# Design review of a minibinder against a bacterial monooxygenase

The target was a bacterial monooxygenase, possibly a single domain of the full protein.

Target sequence: MSSNIKDAHKHNRVGPIFRAGELASAAVDALEEDNPDKKFNVEDRSAYVRVETDHECVIRRKTMEEILGRPFDMQELEVVLASFSGQIEAEQEYIRFYFATKM

Starting binder, 88 residues: DKYIGVFFGKSNVFLSLNESEMTDEQFDKAIKLVLKLVEKMKEEIKKNKPSKKERLKVYKKYALKTKKELKKLGVNATYFVGPFKLLN

Folding the sequences together gives this model.
């Protein structure tokens, strides 16, 4: 298998799957803003939105506040986070999805 | 293989699903099922207002229920109590 697209999709794809709604739309915007050098594949299905990129991405609480125009607690993302690919690191100021190599 | 994780509440209770074993239709139905059962879990917690210990039992109950329902769709899920939890 020598296709670059297939290899990228199989080995290093990370990102969230959100319940569709205002928070999902804001989170997609935040992903693009907080990870400006990343290209995201966004799959919008009526009940959920899947977002994927290579290796790593982050959503910052402050970015969510800017987009929503109100105070935001990262716990609110937990409410809409249905699933994710890769590993997750959740803190008060950010949530991060990453690909971890085994050592 | 490509795995996705599903957490139940503010806990380290989760399911791991192998996306490589699913068709696109199975994946779509699986995510919709997860959303439906998580919503029912939230409704039960809001209604019954369980203690922290009892919430963990509810999370485990819904994780195992979700695993059982996923099997009906032909989707195998592995149940874990993992080493990390989401924020809060």
């Amino acid at each position: 298998m020598s296709s670059n697209i297939k290899d990228a999709h199989k080995h290093n794809r990370v990102g969230p799957i959100f319940r569709a709604g205002e928070l999902a739309s804001a989170a997609v915007d935040a992903l693009e803003e907080d990870n400006p050098d990343k290209k995201f594949n966004v799959e919008d299905r009526s009940a959920y939105v899947r977002v994927e990129t290579d290796h790593e991405c982050v959503i910052r609480r402050k970015t969510m506040e800017e987009i929503l125009g109100r105070p935001f607690d990262m716990q609110e993302l937990e409410v809409v986070l249905a699933s994710f690919s890769g590993q997750i690191e959740a803190e008060q100021e950010y949530i991060r999805f990453y690909f971890a190599t085994k050592m | 293989d490509k795995y996705i994780g599903v957490f139940f509440g503010k806990s380290n209770v989760f399911l791991s699903l192998n996306e490589s074993e699913m068709t696109d239709e199975q994946f779509d139905k699986a995510i919709k099922l997860v959303l439906k059962l998580v919503e029912k879990m939230k409704e039960e917690i809001k209604k019954n207002k369980p203690s922290k210990k009892e919430r963990l039992k509810v999370y485990k109950k819904y994780a195992l229920k979700t695993k059982k329902e996923l099997k009906k769709l032909g989707v195998n899920a592995t149940y874990f109590v993992g080493p990390f939890k989401l924020l809060n």

The site took in a strand surface around target I17, R19, Y48, R50 and E52, a helical patch including E78 and V79, and a mostly strand stretch from A82 to A90. All structures and binding outcomes here were computed, not measured.

## The first strand, first helix and C-terminus

Round 1 made the swap K2Y in the binder's first strand, where the lysine formed a salt bridge with target E52 and lay near the positive target R50. In the prediction, K2Y looked like a worse binder than the starting design, which remained the running best. The variant could not be placed reliably, so loss of the bridge was only a possible cause.

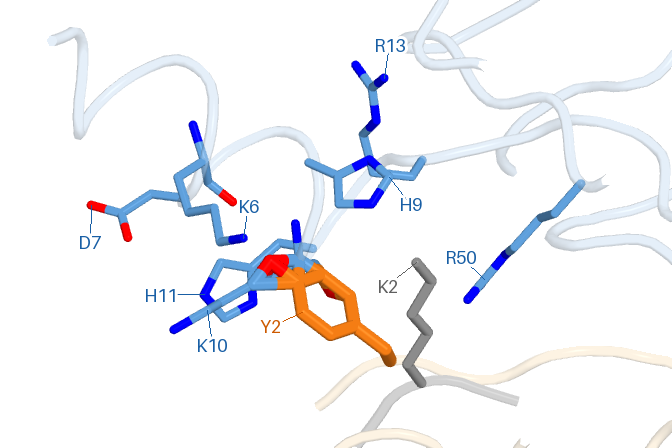
K2Y near target K10, H11 and R50, with the old side chain gray, the new one orange and target residues blue. Each close-up shows one of several predicted models, with close polar atoms joined by dashes; the discussion ignores those that don't recur across predictions.

Round 2 tried K42Y in the first helix, replacing a lysine that hydrogen-bonded to the backbone of target V79 and sat close to target R19. With K42Y introduced, predicted affinity rose. The tyrosine packed against V79 and binder V34 met target A82, although contacts with target Q75 and A47 lapsed. Removing a positive charge beside R19 probably helped, and the swap was carried forward.

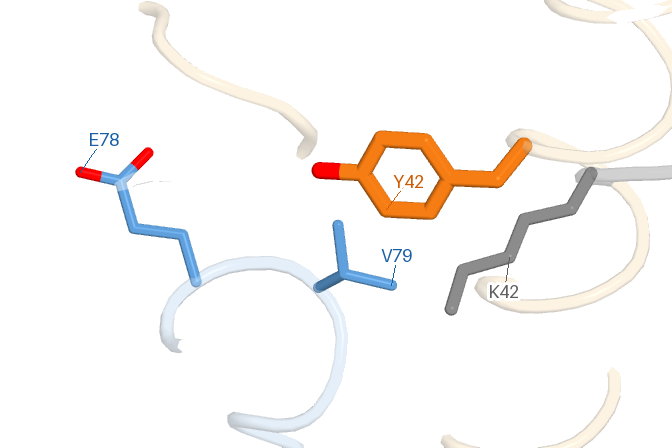
K42Y beside target E78 and V79.

Round 3 introduced N88V at the binder's C-terminus, where the asparagine only grazed target Q87, F99 and A100. The variant behaved in the model as a binder equivalent to the running best. Valine rested on Q87 and further packing appeared elsewhere, apparently to little benefit. The swap was not kept.

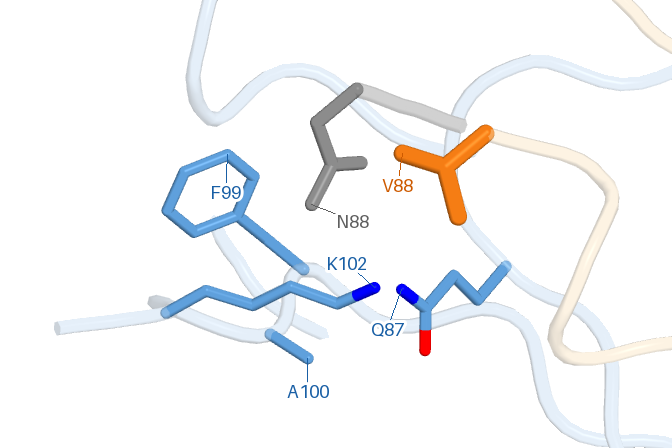
N88V with target Q87, F99 and A100.

Round 4 reversed a charge with K2E, at the lysine paired with target E52. K2E looked like a worse binder than the running best in the calculation. The glutamate lay against target K10, and binder F27 lost touch with target R50. Giving up the E52 pairing seemingly cost more than an acid near R50 could return.

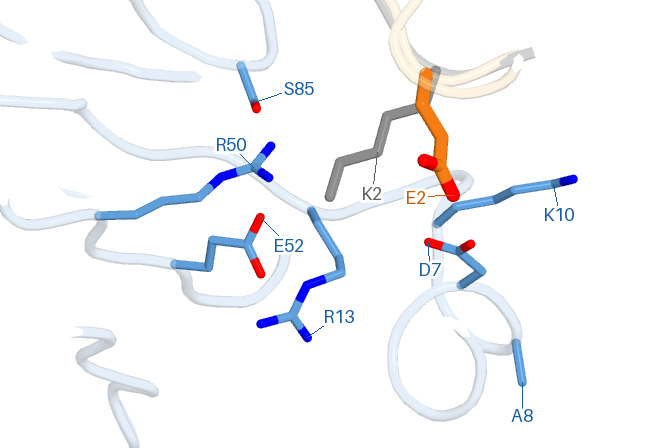
K2E among target K10, R50 and E52.

Round 5 tested V34W, enlarging the helix residue that rested on target A82. Predicted affinity fell sharply. No dependable arrangement of the complex emerged, but tryptophan may have been too large for the space between helix and target.

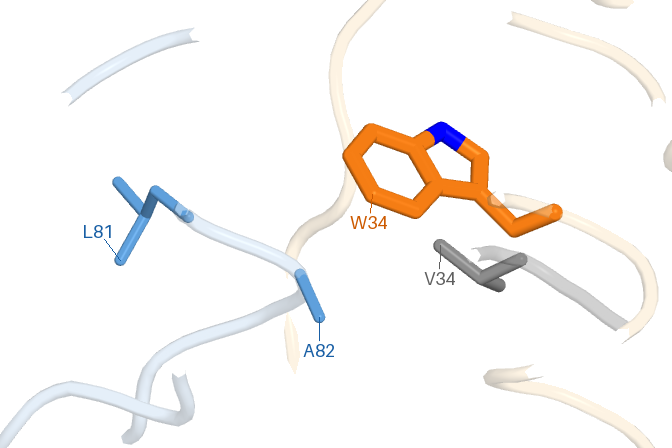
V34W next to target L81 and A82.

Round 6 used K2L to make the partner of target E52 hydrophobic. This variant was modelled as a compromised binder, and the leucine found no consistent contact. Aromatic, acidic and aliphatic replacements had all fallen short, suggesting that the lysine's salt bridge mattered.

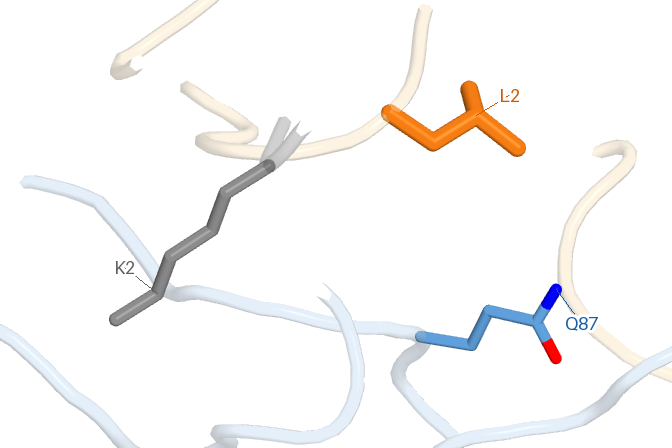
K2L near target Q87, with the old binder laid onto the new pose.

## The surface around target Y48 and R50

Round 7 applied E19D, shortening the binder loop residue that formed a salt bridge with target R50. As predicted by the calculation, E19D looked like a far worse binder than the running best. Aspartate kept the bridge but came close to the negative target E52, and binder Y42 lost its packing on target V79. The shorter reach may have placed the charge poorly and shifted the binder.

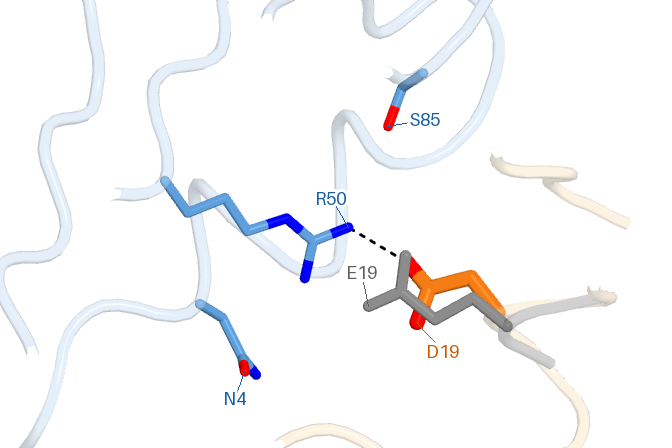
E19D with target N4, R50 and S85.

Round 8 made I31V, trimming a helix side chain that lay against target I17 and Y48. With I31V introduced, computed affinity fell. Valine touched the same residues, so the contacts alone did not explain the loss; it perhaps filled the space less snugly.

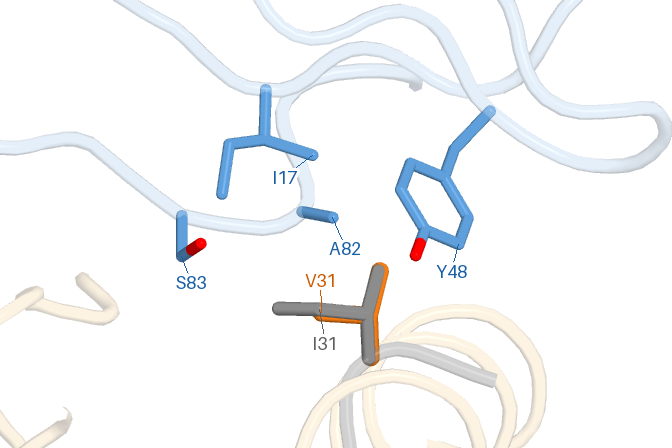
I31V facing target I17 and Y48.

Round 9 tried F27D on the same helix, where the ring packed against target I17, Y48 and R50. F27D behaved in the prediction as a severely compromised binder, and its placement was uncertain. A small acid presumably could not replace the ring's fit against a largely nonpolar patch.

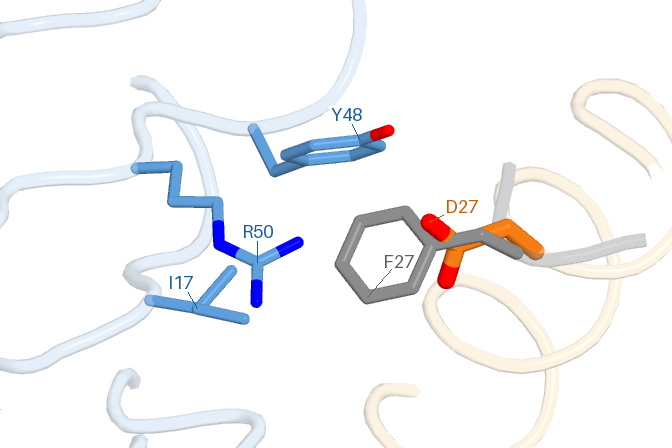
F27D beside target I17, Y48 and R50.

Round 10 offered those same target residues a larger ring with F27W. The modelled variant looked like a much worse binder than the running best, again without a trustworthy structure. Taken with F27D, this suggested a need for phenylalanine's size and shape, beyond aromatic character alone.

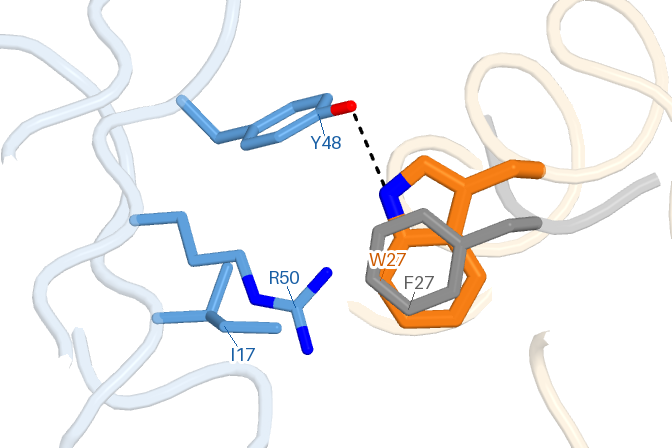
F27W beside target I17, Y48 and R50.

## The stretch around target I88

Round 11 introduced F7R in the first strand, where phenylalanine packed against target F84 and I88. Predicted affinity rose greatly, and F7R joined K42Y in the running best. The arginine only brushed target E78, F84, I88 and A90, too little to explain so large a gain. Attraction to the acidic E78 was one plausible contribution.

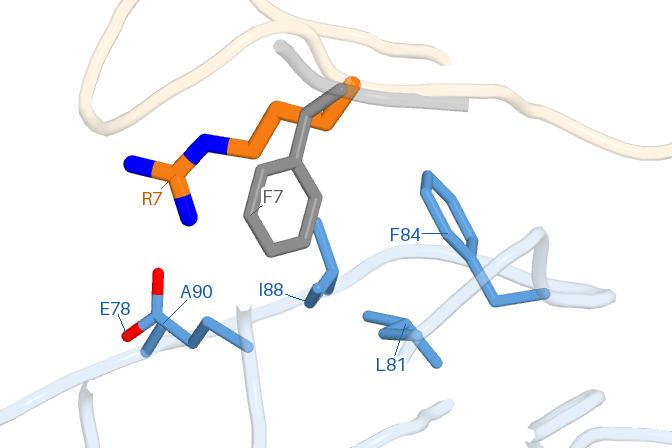
F7R among target E78, F84, I88 and A90.

Round 12 tested L86S in the binder's tail, where leucine lay on target G86 and F99. The variant was computed to bind about as well as the running best and was set aside. Serine just skimmed target Q87, while binder I4 gained packing on target F84. The leucine's contacts were apparently minor or easily offset.

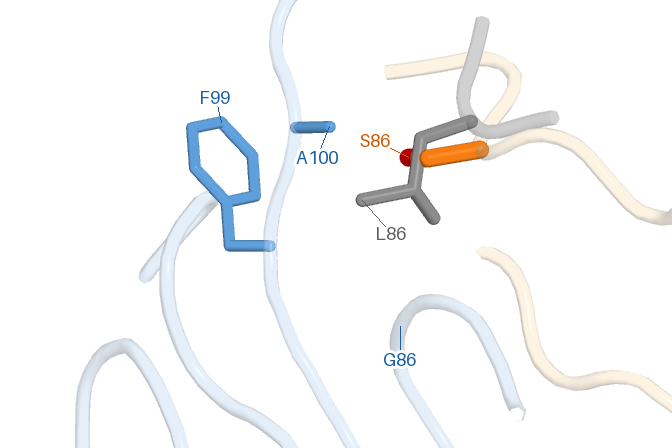
L86S near target G86, F99 and A100.

## The loop at target R50 and the helix at target V79

Round 13 made E19P at the binder glutamate that bridged to target R50. In the model, E19P looked like a far worse binder than the running best. Proline held no stable contact, and binder K2 left target E52 for H11, while binder I4 settled on target F84 and S85. Losing both salt bridges, perhaps with a distorted loop, was the likely cost.

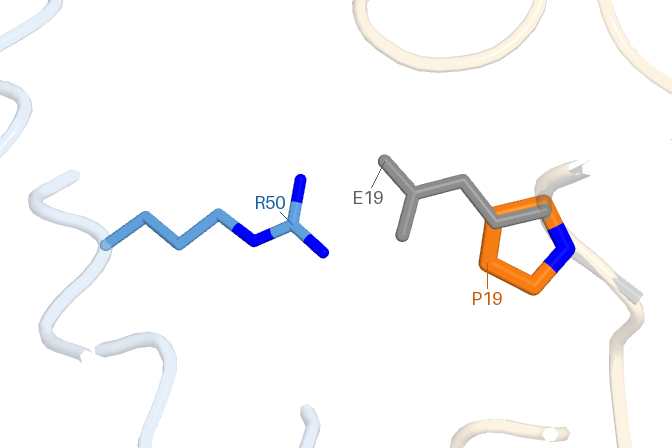
E19P with target R50.

Round 14 reversed the charge of that same partner of target R50 with E19R. Computed affinity fell steeply. The new arginine sat near R50, probably turning an attraction into a repulsion.

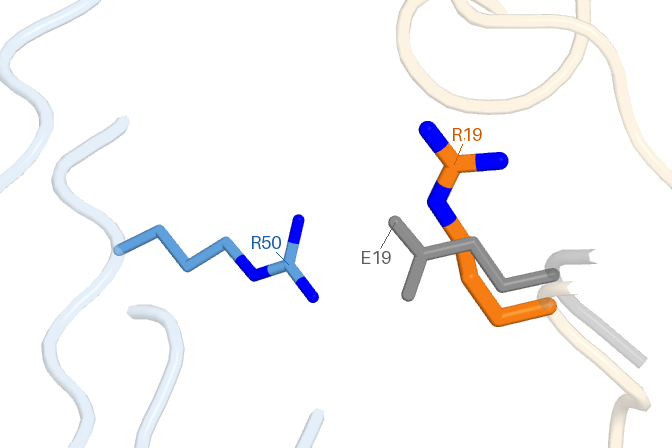
E19R with target R50.

Round 15 tried V38K in the first helix, where valine scarcely reached target V79. V38K behaved as an improved binder in the prediction and was carried forward. The lysine hydrogen-bonded to the backbone of target L81, suggesting that its length and amino group reached a partner unavailable to valine.

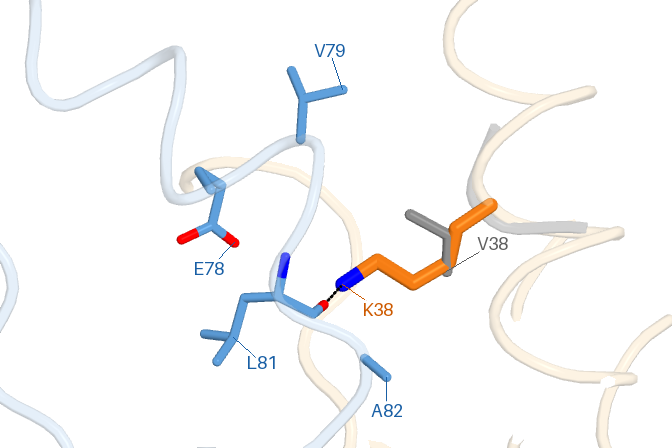
V38K near target E78, V79, L81 and A82.

Round 16 applied Y42R to the tyrosine resting on target V79. The computed variant looked like a worse binder than the running best. Arginine still packed on V79 and hydrogen-bonded to its backbone, but brought positive charge back near target R19. Among other shifts, binder F27 traded target Y48 for R50. Repulsion by R19 would account for both lysine and arginine trailing tyrosine here.

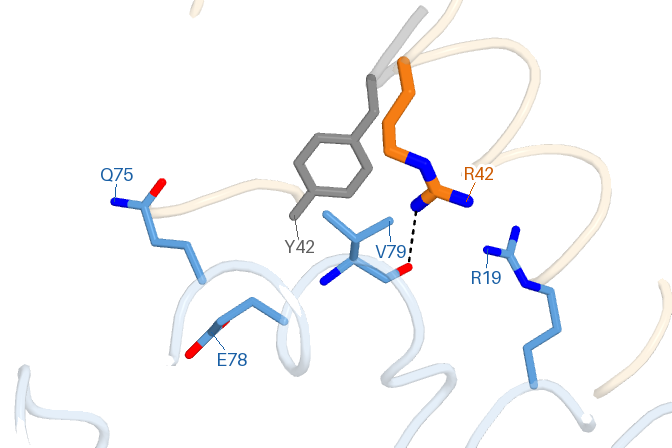
Y42R among target R19, Q75, E78 and V79.

Round 17 made E19N, putting a neutral amide in place of the acid paired with target R50. With E19N introduced, predicted affinity fell. Asparagine hardly reached R50, although binder F27 gained contact with it. The loss was milder than with aspartate, which had kept the bridge, so the position of the charge seemed to matter as well as its presence.

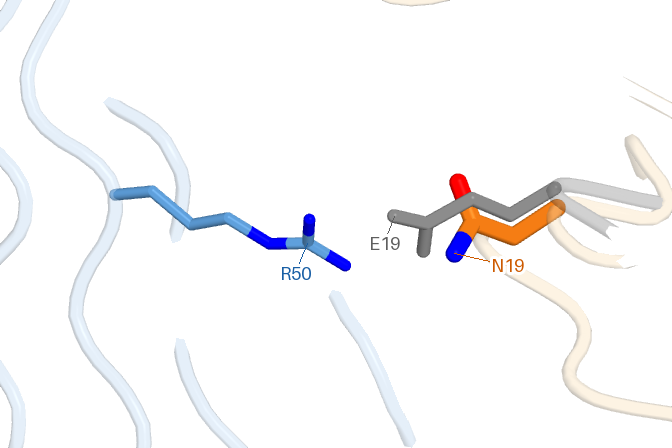
E19N with target R50.

## The whole interface

The best design overall carried F7R, V38K and K42Y, and was predicted to bind far better than the start.

Final sequence: DKYIGVRFGKSNVFLSLNESEMTDEQFDKAIKLVLKLKEKMYEEIKKNKPSKKERLKVYKKYALKTKKELKKLGVNATYFVGPFKLLN

Its interface was modelled with confidence. In this structure binder R7 formed a salt bridge with target E78, supporting an electrostatic reading of F7R, while binder F14 covered target F84 and I88.

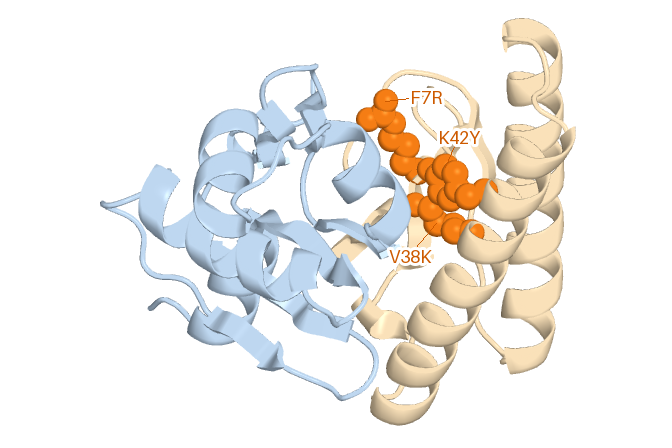
The final complex, with the target pale blue, the binder pale orange and side chains that differ from the start as orange spheres.

The predictions favored closely sized hydrophobic residues on the binder's helix: F27 and I31 against target I17 and Y48, and the small V34 against target A82. Around this core they favored matched charges, with binder K2, R7 and E19 facing target E52, E78 and R50, respectively. Farther along the helix, they preferred a long hydrogen-bond donor at position 38 for the backbone of target L81, and an uncharged ring at position 42 on target V79.

The final model also paired the backbones of binder G5 and target F84, and joined binder D28 to target Y48 and binder L35 and E39 to target R19, though no swap tested those positions. Single swaps at binder positions 86 and 88 made little difference.

On the binder, the predictions argued against tryptophan at 27 or 34, an acid at 27, a smaller side chain at 31, positive charge at 42 and loss of the lysine at 2. At position 19 they favored glutamate over every alternative tried, even aspartate.